An exposed β-strand poses a mixed chemical problem: its backbone offers hydrogen bonds only to a well-aligned partner, while its charged and aromatic side chains each need a suitable neighbour. The site considered here, on Immunity protein 53 from Paenibacillus, centres on such a strand and includes nearby loops. All structures and binding effects described are computed, and none has been measured in a laboratory.

Target sequence: MDYENIKRIEASVWGYFGSSYNVEVDLLNGKVIWSEGLYKVSEYVKQADTESMNTFIYGINNCRILNWEKNYNNLNILDGTHWSLKIELDDRIIEKSGSNAYPNEWEKFCNIIQKLTGKPFD

Starting minibinder, 65 residues: MEILSVEERIREKNGIPYIELVATILIDGEKNELIVKMPYEGGEPTEEEKKELLEAFEKLLEELN

A model of the two together, with the target as the first chain:
């Protein structure tokens, strides 16, 4: 799979007891939008420089996000954490999600998001 | 960090009015935006609604590293 063809990533994490976070990354223009909340929403909008964006692209490549399964579900948990990932490429959109179940690289991915934004994503 | 401007504005999405506080800030020579928004009843925002929005804005400022 070709990580150089990714144009935009949108990731969300939310939970019954936790905060709700959403991040949008426009890899073509370098625009990054972080937000928190559902009712009251706080947003942080920044322009990432080329070095920060290249670090991010390297990070998601190392997380192998294109190779993650479409769905990760632990049906034995009624309360908990949900996540979603939308990957927009030149020719298609890939959507992945989970409920109380994660790819092995999930924590690394969250750290990469937090490094890009300077904001929580967990 | 330097705050360059702050604007309060009223928006509507899907028939629901929102009050927003939008700040343009400068961090290490780069312009960034901080936005806090919430739905409200419409019309002139109450002092309580403005205070709630300001508190969320101050929290967002404190979380910048």
């Amino acid at each position: 799979m070709d990580y150089e063809n990714i144009k935009r990533i949108e990731a969300s994490v939310w939970g019954y007891f936790g905060s709700s976070y959403n991040v949008e990354v426009d890899l073509l223009n370098g625009k990054v939008i972080w937000s928190e909340g559902l009712y009251k929403v706080s947003e942080y909008v920044k322009q990432a420089d080329t070095e920060s964006m290249n670090t991010f692209i390297y990070g998601i490549n190392n997380c192998r996000i294109l190779n993650w399964e479409k769905n990760y579900n632990n049906l034995n948990i009624l309360d908990g954490t949900h996540w979603s990932l939308k990957i927009e490429l030149d020719d298609r959109i890939i959507e992945k999600s989970g409920s109380n179940a994660y790819p092995n690289e999930w924590e690394k991915f969250c750290n990469i998001i937090q490094k890009l934004t300077g904001k929580p994503f967990d | 960090m330097e705050i360059l401007s702050v604007e309060e504005r009223i928006r509507e999405k899907n028939g629901i009015p929102y009050i927003e506080l939008v700040a343009t800030i400068l961090i290490d020579g780069e312009k960034n935006e901080l936005i806090v928004k919430m739905p409200y009843e419409g019309g002139e925002p109450t002092e309580e609604e403005k205070k709630e929005l300001l508190e969320a804005f101050e929290k967002l400022l404190e979380e910048l590293n």

In the starting model, strand 3 of the binder pairs with the target through backbone hydrogen bonds from binder Glu33, Ile35 and Lys37 to target Val45, Glu43 and Val41, respectively. Binder helix 1 lies alongside. Each step ranks a variant against the best design so far, and its mutations are carried forward only if it ranks higher.

In step 1, the C-terminal mutation p.Asn65His in the binder is predicted to leave binding about as it is. Neither asparagine nor histidine holds a steady target contact from this loop position, and the starting design stays.

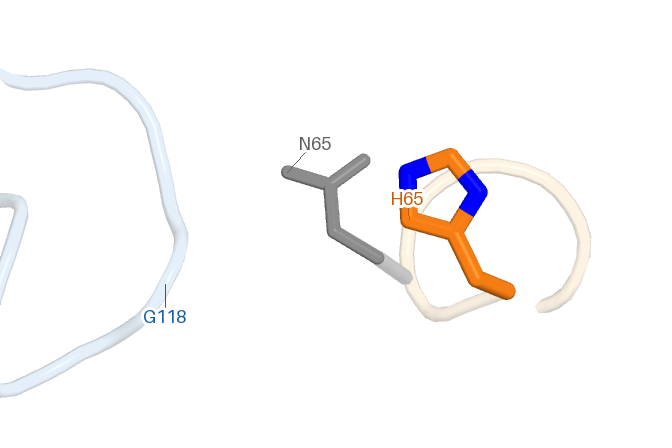
Binder mutation p.Asn65His near target Gly118, with the old side chain in gray, the new one in orange and the target in blue. Dashes in these pictures mark polar contacts in a single prediction; the text follows the consensus of the predictions, so the two can differ.

In step 2, p.Lys37Glu may render the binder far less potent at binding, according to the model. Lys37 rests against target Val41 and Glu43 and forms a salt bridge with the latter, whereas the variant cannot be placed reliably. Replacing an attraction with a repulsion between carboxylates is the likely cause.

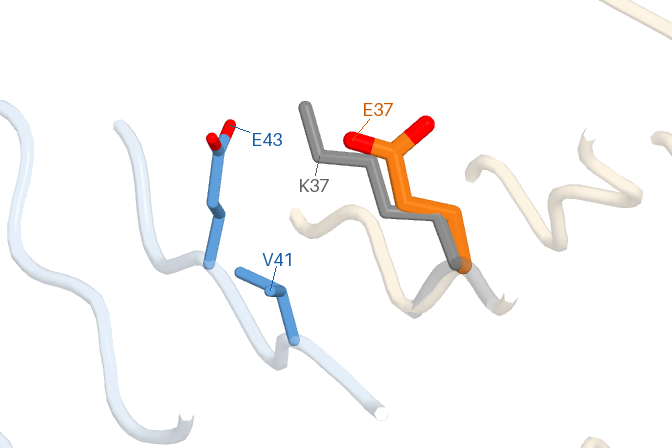
p.Lys37Glu laid onto the earlier pose, with target Val41 and Glu43.

In step 3, introducing p.Glu33Ile + p.Leu64Ile into the binder sharply lowers its predicted affinity. Binder Glu33 lies against target Val45, and helix residue Leu64 against target Tyr44. The variant has no dependable binding mode, and the loss cannot be assigned to either isoleucine alone.

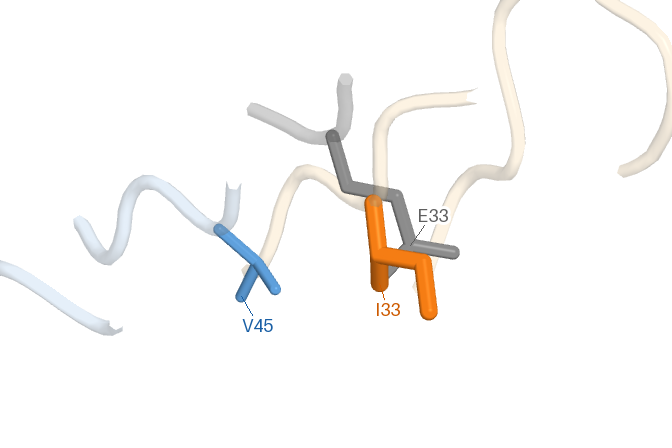
p.Glu33Ile beside target Val45.

In step 4, the strand 3 pair p.Glu33Asp + p.Met38Phe is predicted to weaken binding greatly. It shortens the side chain at target Val45 and replaces the flexible methionine on target Lys40 with a rigid ring. The complex becomes uncertain, possibly through aspartate's poor fit in strands, the ring's bulk, or both.

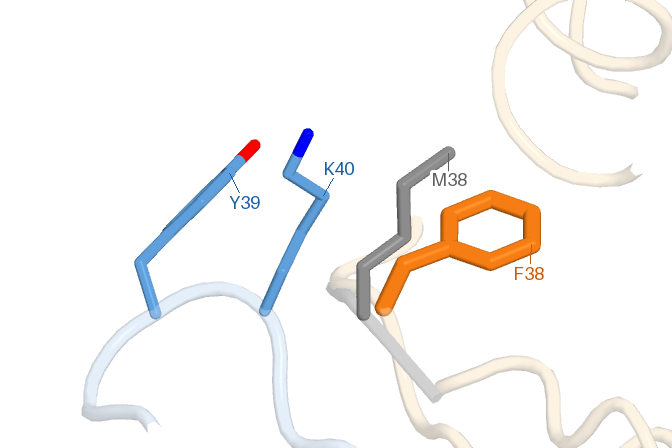
p.Met38Phe laid onto the earlier pose, with target Tyr39 and Lys40.

In step 5, p.Met38Ile is expected to make the binder less potent at binding. The packing on target Lys40 gives way to an unresolved interface. Methionine can bend along the hydrocarbon stem of a lysine, which a shorter, β-branched side chain may be unable to do.

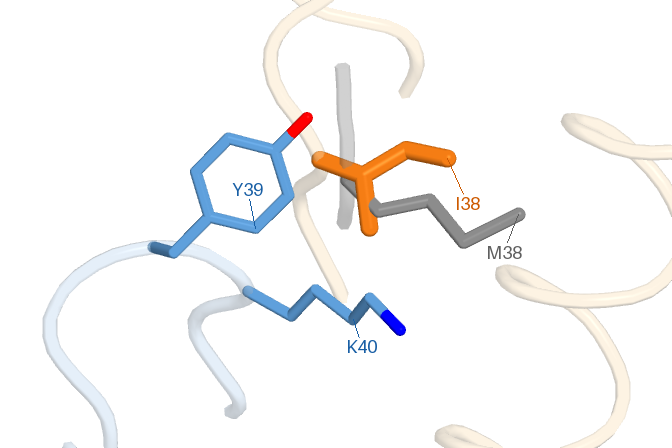
p.Met38Ile beside target Tyr39 and Lys40.

In step 6, introducing p.Ile19Leu into the binder keeps its computed affinity roughly level. This strand 2 position has no persistent target contact with either isomer, so the starting design remains the best so far.

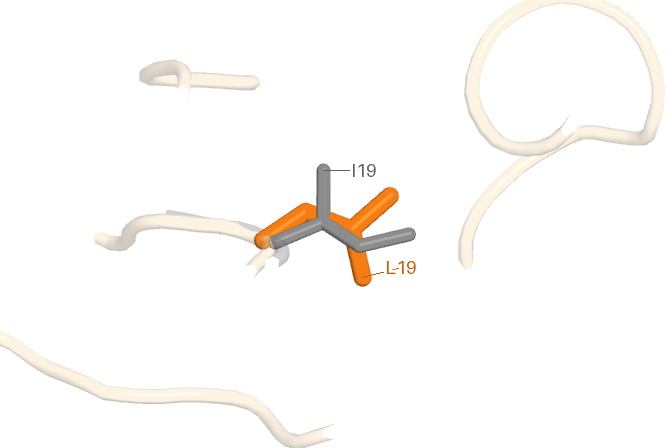
p.Ile19Leu, with no target residue close enough to draw.

In step 7, the strand 3 mutation p.Pro39Ile weakens modelled binding. Binder Pro39 sits against target Tyr39, but no clear docking emerges with isoleucine. Proline both restrains the backbone and stacks well on aromatic rings, and either property could matter here.

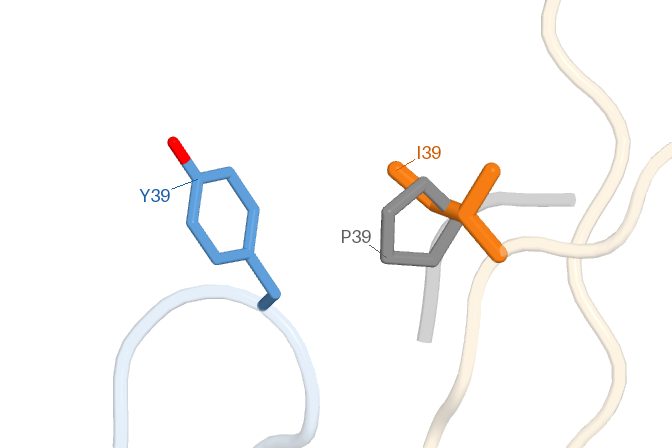
Binder p.Pro39Ile beside target Tyr39.

In step 8, p.Leu34Asn is predicted to leave the binder far less potent at binding. Leu34, on strand 3, contacts target Tyr44, and the variant finds no convincing placement. A polar amide may be costly to bury in the middle of the paired strand.

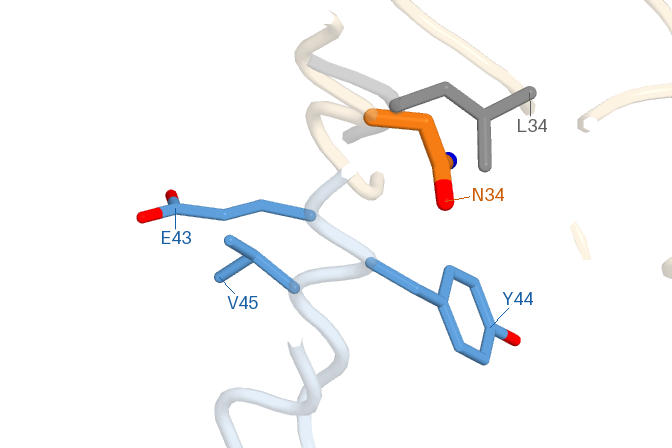
p.Leu34Asn laid onto the earlier pose, with target Glu43, Tyr44 and Val45.

In step 9, introducing p.Glu63Asp leaves the binder's predicted affinity much the same. Helix residue Glu63 lies near the like charge of target Glu36, while the shorter aspartate only grazes target Lys119. Easing that apparent repulsion brings no clear benefit, and Glu63 is retained.

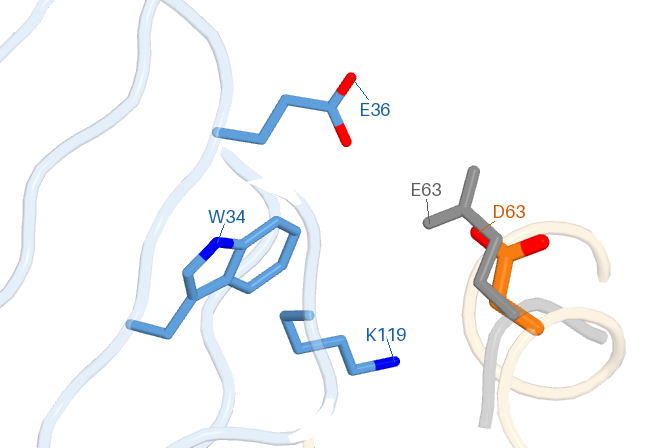
p.Glu63Asp with target Trp34, Glu36 and Lys119.

In step 10, the strand 3 mutation p.Lys37Gly is computed to weaken binding. Glycine has no side chain to cover target Val41 or pair with target Glu43, and the binder's position becomes doubtful. The penalty is milder than with glutamate, consistent with a lost salt bridge costing less than a reversed charge.

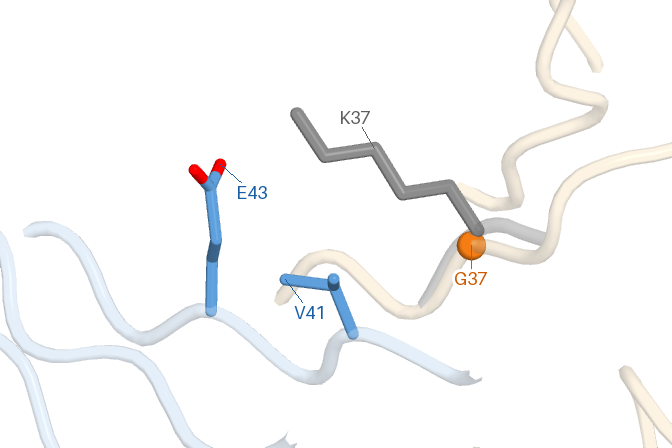
p.Lys37Gly beside target Val41 and Glu43.

In step 11, p.Asn65Thr is expected to leave the binder about as potent at binding as the best design so far. Like asparagine and histidine, threonine makes no lasting target contact from the chain end, and it is not adopted.

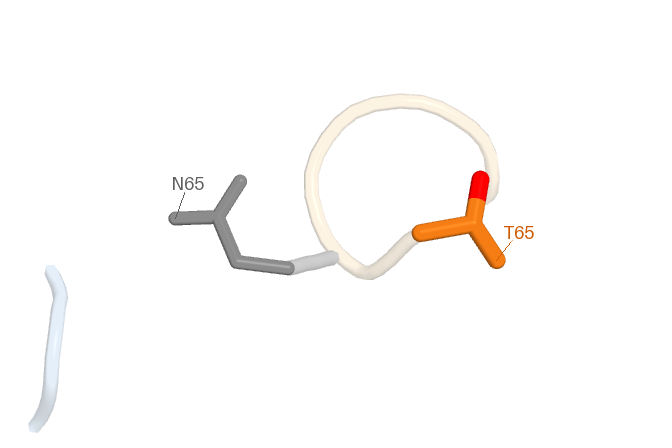
p.Asn65Thr, with the old binder laid onto the new pose and no target residue close enough to draw.

In step 12, introducing p.Leu34Val into the binder lowers its modelled affinity. Leucine's contact with target Tyr44 is replaced by an ill-defined interface. Valine is nonpolar and usually suits strands, so its branching close to the backbone may be the difficulty.

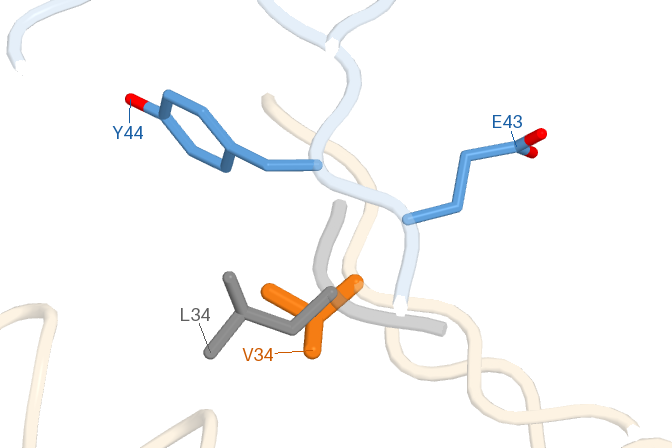
p.Leu34Val beside target Glu43 and Tyr44.

In step 13, the helix mutation p.Leu64Tyr leaves predicted binding essentially unchanged. Where leucine meets target Tyr44, the new tyrosine lies against target Lys119 and hydrogen-bonds to it, and binder Glu63 is no longer close to target Glu36. These changes may offset one another, and the starting design stands.

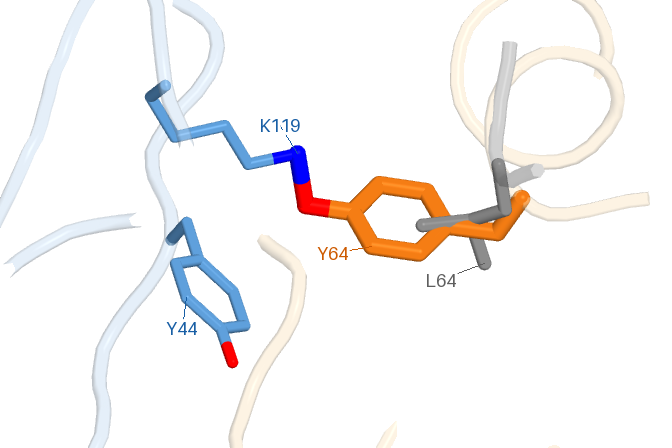
p.Leu64Tyr with target Tyr44 and Lys119, the old binder laid onto the new pose.

In step 14, p.Glu33Ala may render the binder more potent at binding, according to the model. Alanine preserves the backbone hydrogen bond and packing with target Val45, and neighbouring binder Asn32 gains a hydrogen bond to the backbone of target Gln47. A methyl group seems sufficient here, and removing the carboxylate may let this end of the strand settle. The variant becomes the best design so far.

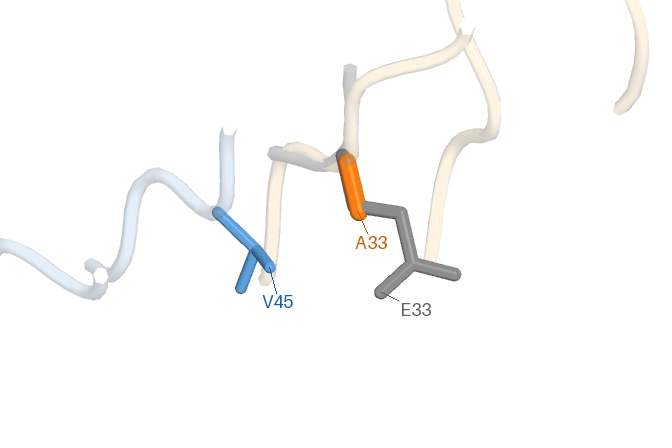
p.Glu33Ala beside target Val45.

In step 15, introducing p.Ile35Glu greatly lowers the binder's predicted affinity. Ile35 shares a backbone hydrogen bond with target Glu43 and packs against it, while the variant yields no trustworthy complex. A carboxylate here probably sacrifices nonpolar contact and repels that glutamate.

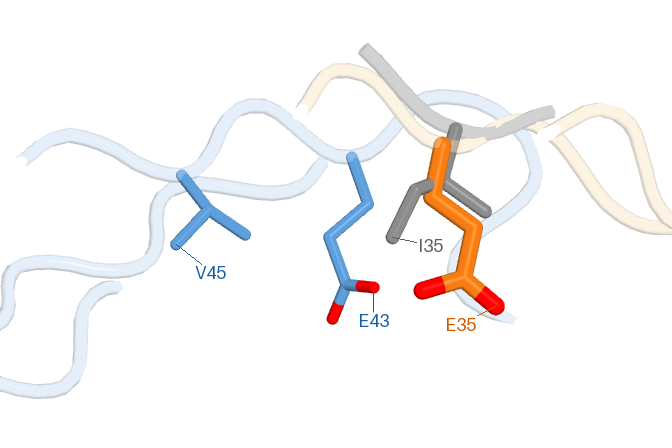
p.Ile35Glu beside target Glu43 and Val45.

In step 16, the strand and helix pair p.Asn32Ala + p.Leu60Phe strengthens computed binding. Binder Leu60 touches only target Ser42, whereas phenylalanine also reaches target Trp34 and Glu43. Binder Ala32 stays on target Tyr44 but gives up the contacts with target Lys46 and Gln47, and binder Leu64 loses its contact with Tyr44. The broader aromatic packing plausibly outweighs these losses, although neither mutation is tested alone. Both are carried forward with Ala33.

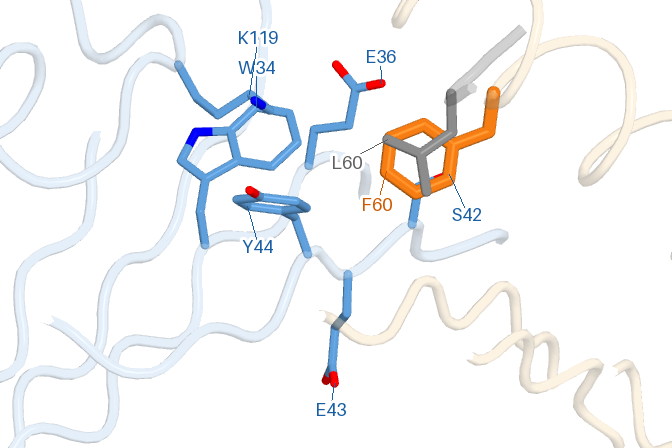
p.Leu60Phe among target Trp34, Glu36, Ser42, Glu43, Tyr44 and Lys119.

In step 17, p.Ala32Ser is predicted to make the binder less potent at binding. Both residues rest on target Tyr44, so the contacts do not explain the difference. A hydroxyl may be harder to strip of water beside the ring, and Ala32 stays.

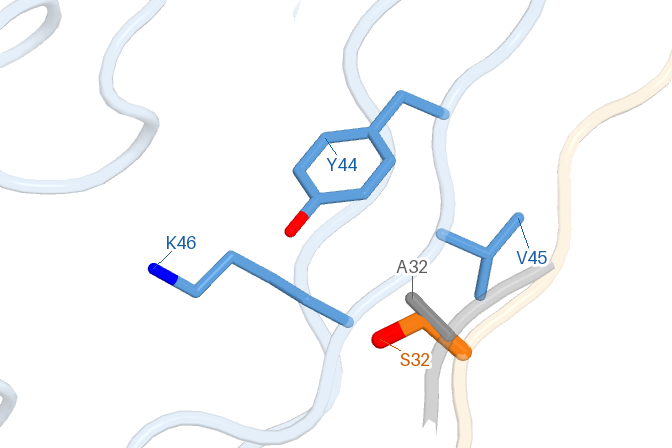
p.Ala32Ser beside target Tyr44, Val45 and Lys46.

In step 18, introducing p.Leu34Asp + p.Glu63Asp steeply lowers the binder's expected affinity. Beforehand, binder Leu34 meets target Tyr44 and binder Glu63 lies near target Glu36; afterwards, no reliable pose remains. Since p.Glu63Asp alone is about neutral in the starting design, the charge at position 34 is the likelier cause, in line with the asparagine result.

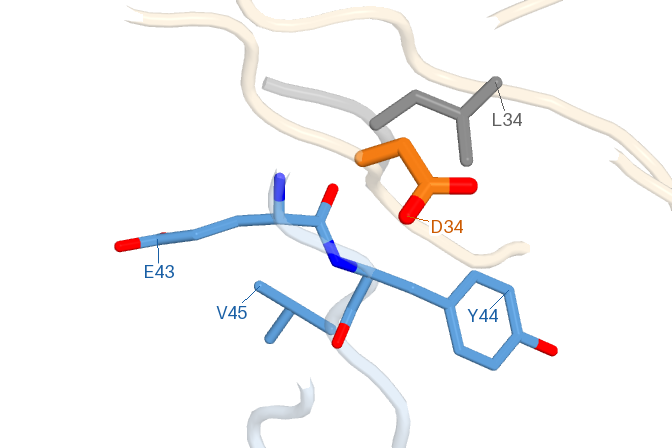
p.Leu34Asp laid onto the earlier pose, with target Glu43, Tyr44 and Val45.

In step 19, the strand 3 mutation p.Leu34Ala is predicted to strengthen binding greatly. Alanine gives up leucine's contact with target Tyr44 and only brushes target Glu43, while binder Leu64 returns to Tyr44. A small nonpolar residue may let the helix close onto the target without the polarity of asparagine and aspartate or the branching of valine. The mutation is kept, although its benefit could depend on Phe60 and the other retained changes.

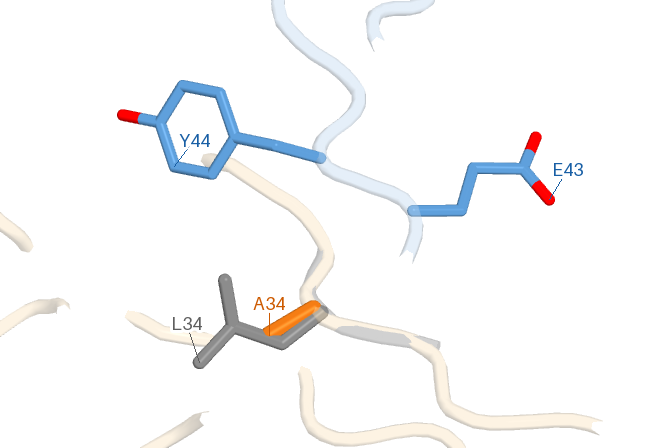
p.Leu34Ala beside target Glu43 and Tyr44.

The best design overall carries p.Asn32Ala + p.Glu33Ala + p.Leu34Ala + p.Leu60Phe. It ranks far above the start in predicted binding, and its interface is modelled with confidence.

Final sequence: MEILSVEERIREKNGIPYIELVATILIDGEKAAAIVKMPYEGGEPTEEEKKELLEAFEKFLEELN

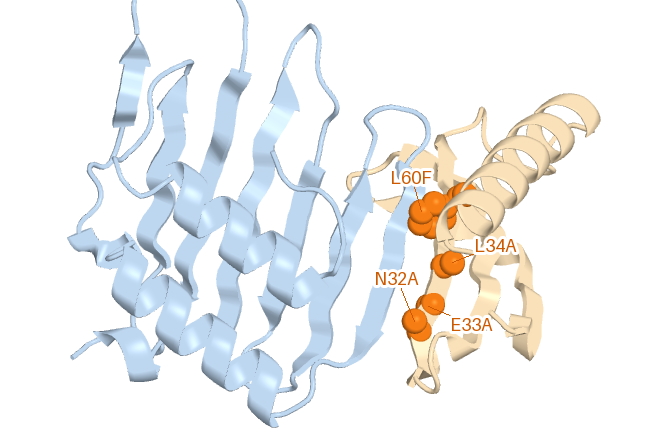
The whole final complex, with the target in pale blue, the binder in pale orange and the side chains that differ from the start as orange spheres.

For this target, the predictions favor a binder strand whose positions 33, 35 and 37 pair with the backbone of target Val45, Glu43 and Val41. Small nonpolar side chains are preferred at binder positions 32 to 34, followed by a hydrophobic Ile35 and a positive Lys37, both against target Glu43. A flexible Met38 suits target Lys40, and Pro39 suits target Tyr39. Binder Val36 on target Ser42 and the salt bridge from binder Glu52 to target Lys40 also feature in the final model, though neither is varied. On the helix, the favored design places an aromatic Phe60 against target Trp34 and Ser42, and Leu64 against target Tyr44, while the single changes tried at binder positions 19, 63 and 65 matter little. The predictions disfavor acidic residues at binder positions 35 and 37, glycine at 37, polar side chains or valine at 34, serine at 32, and isoleucine at 38 or 39.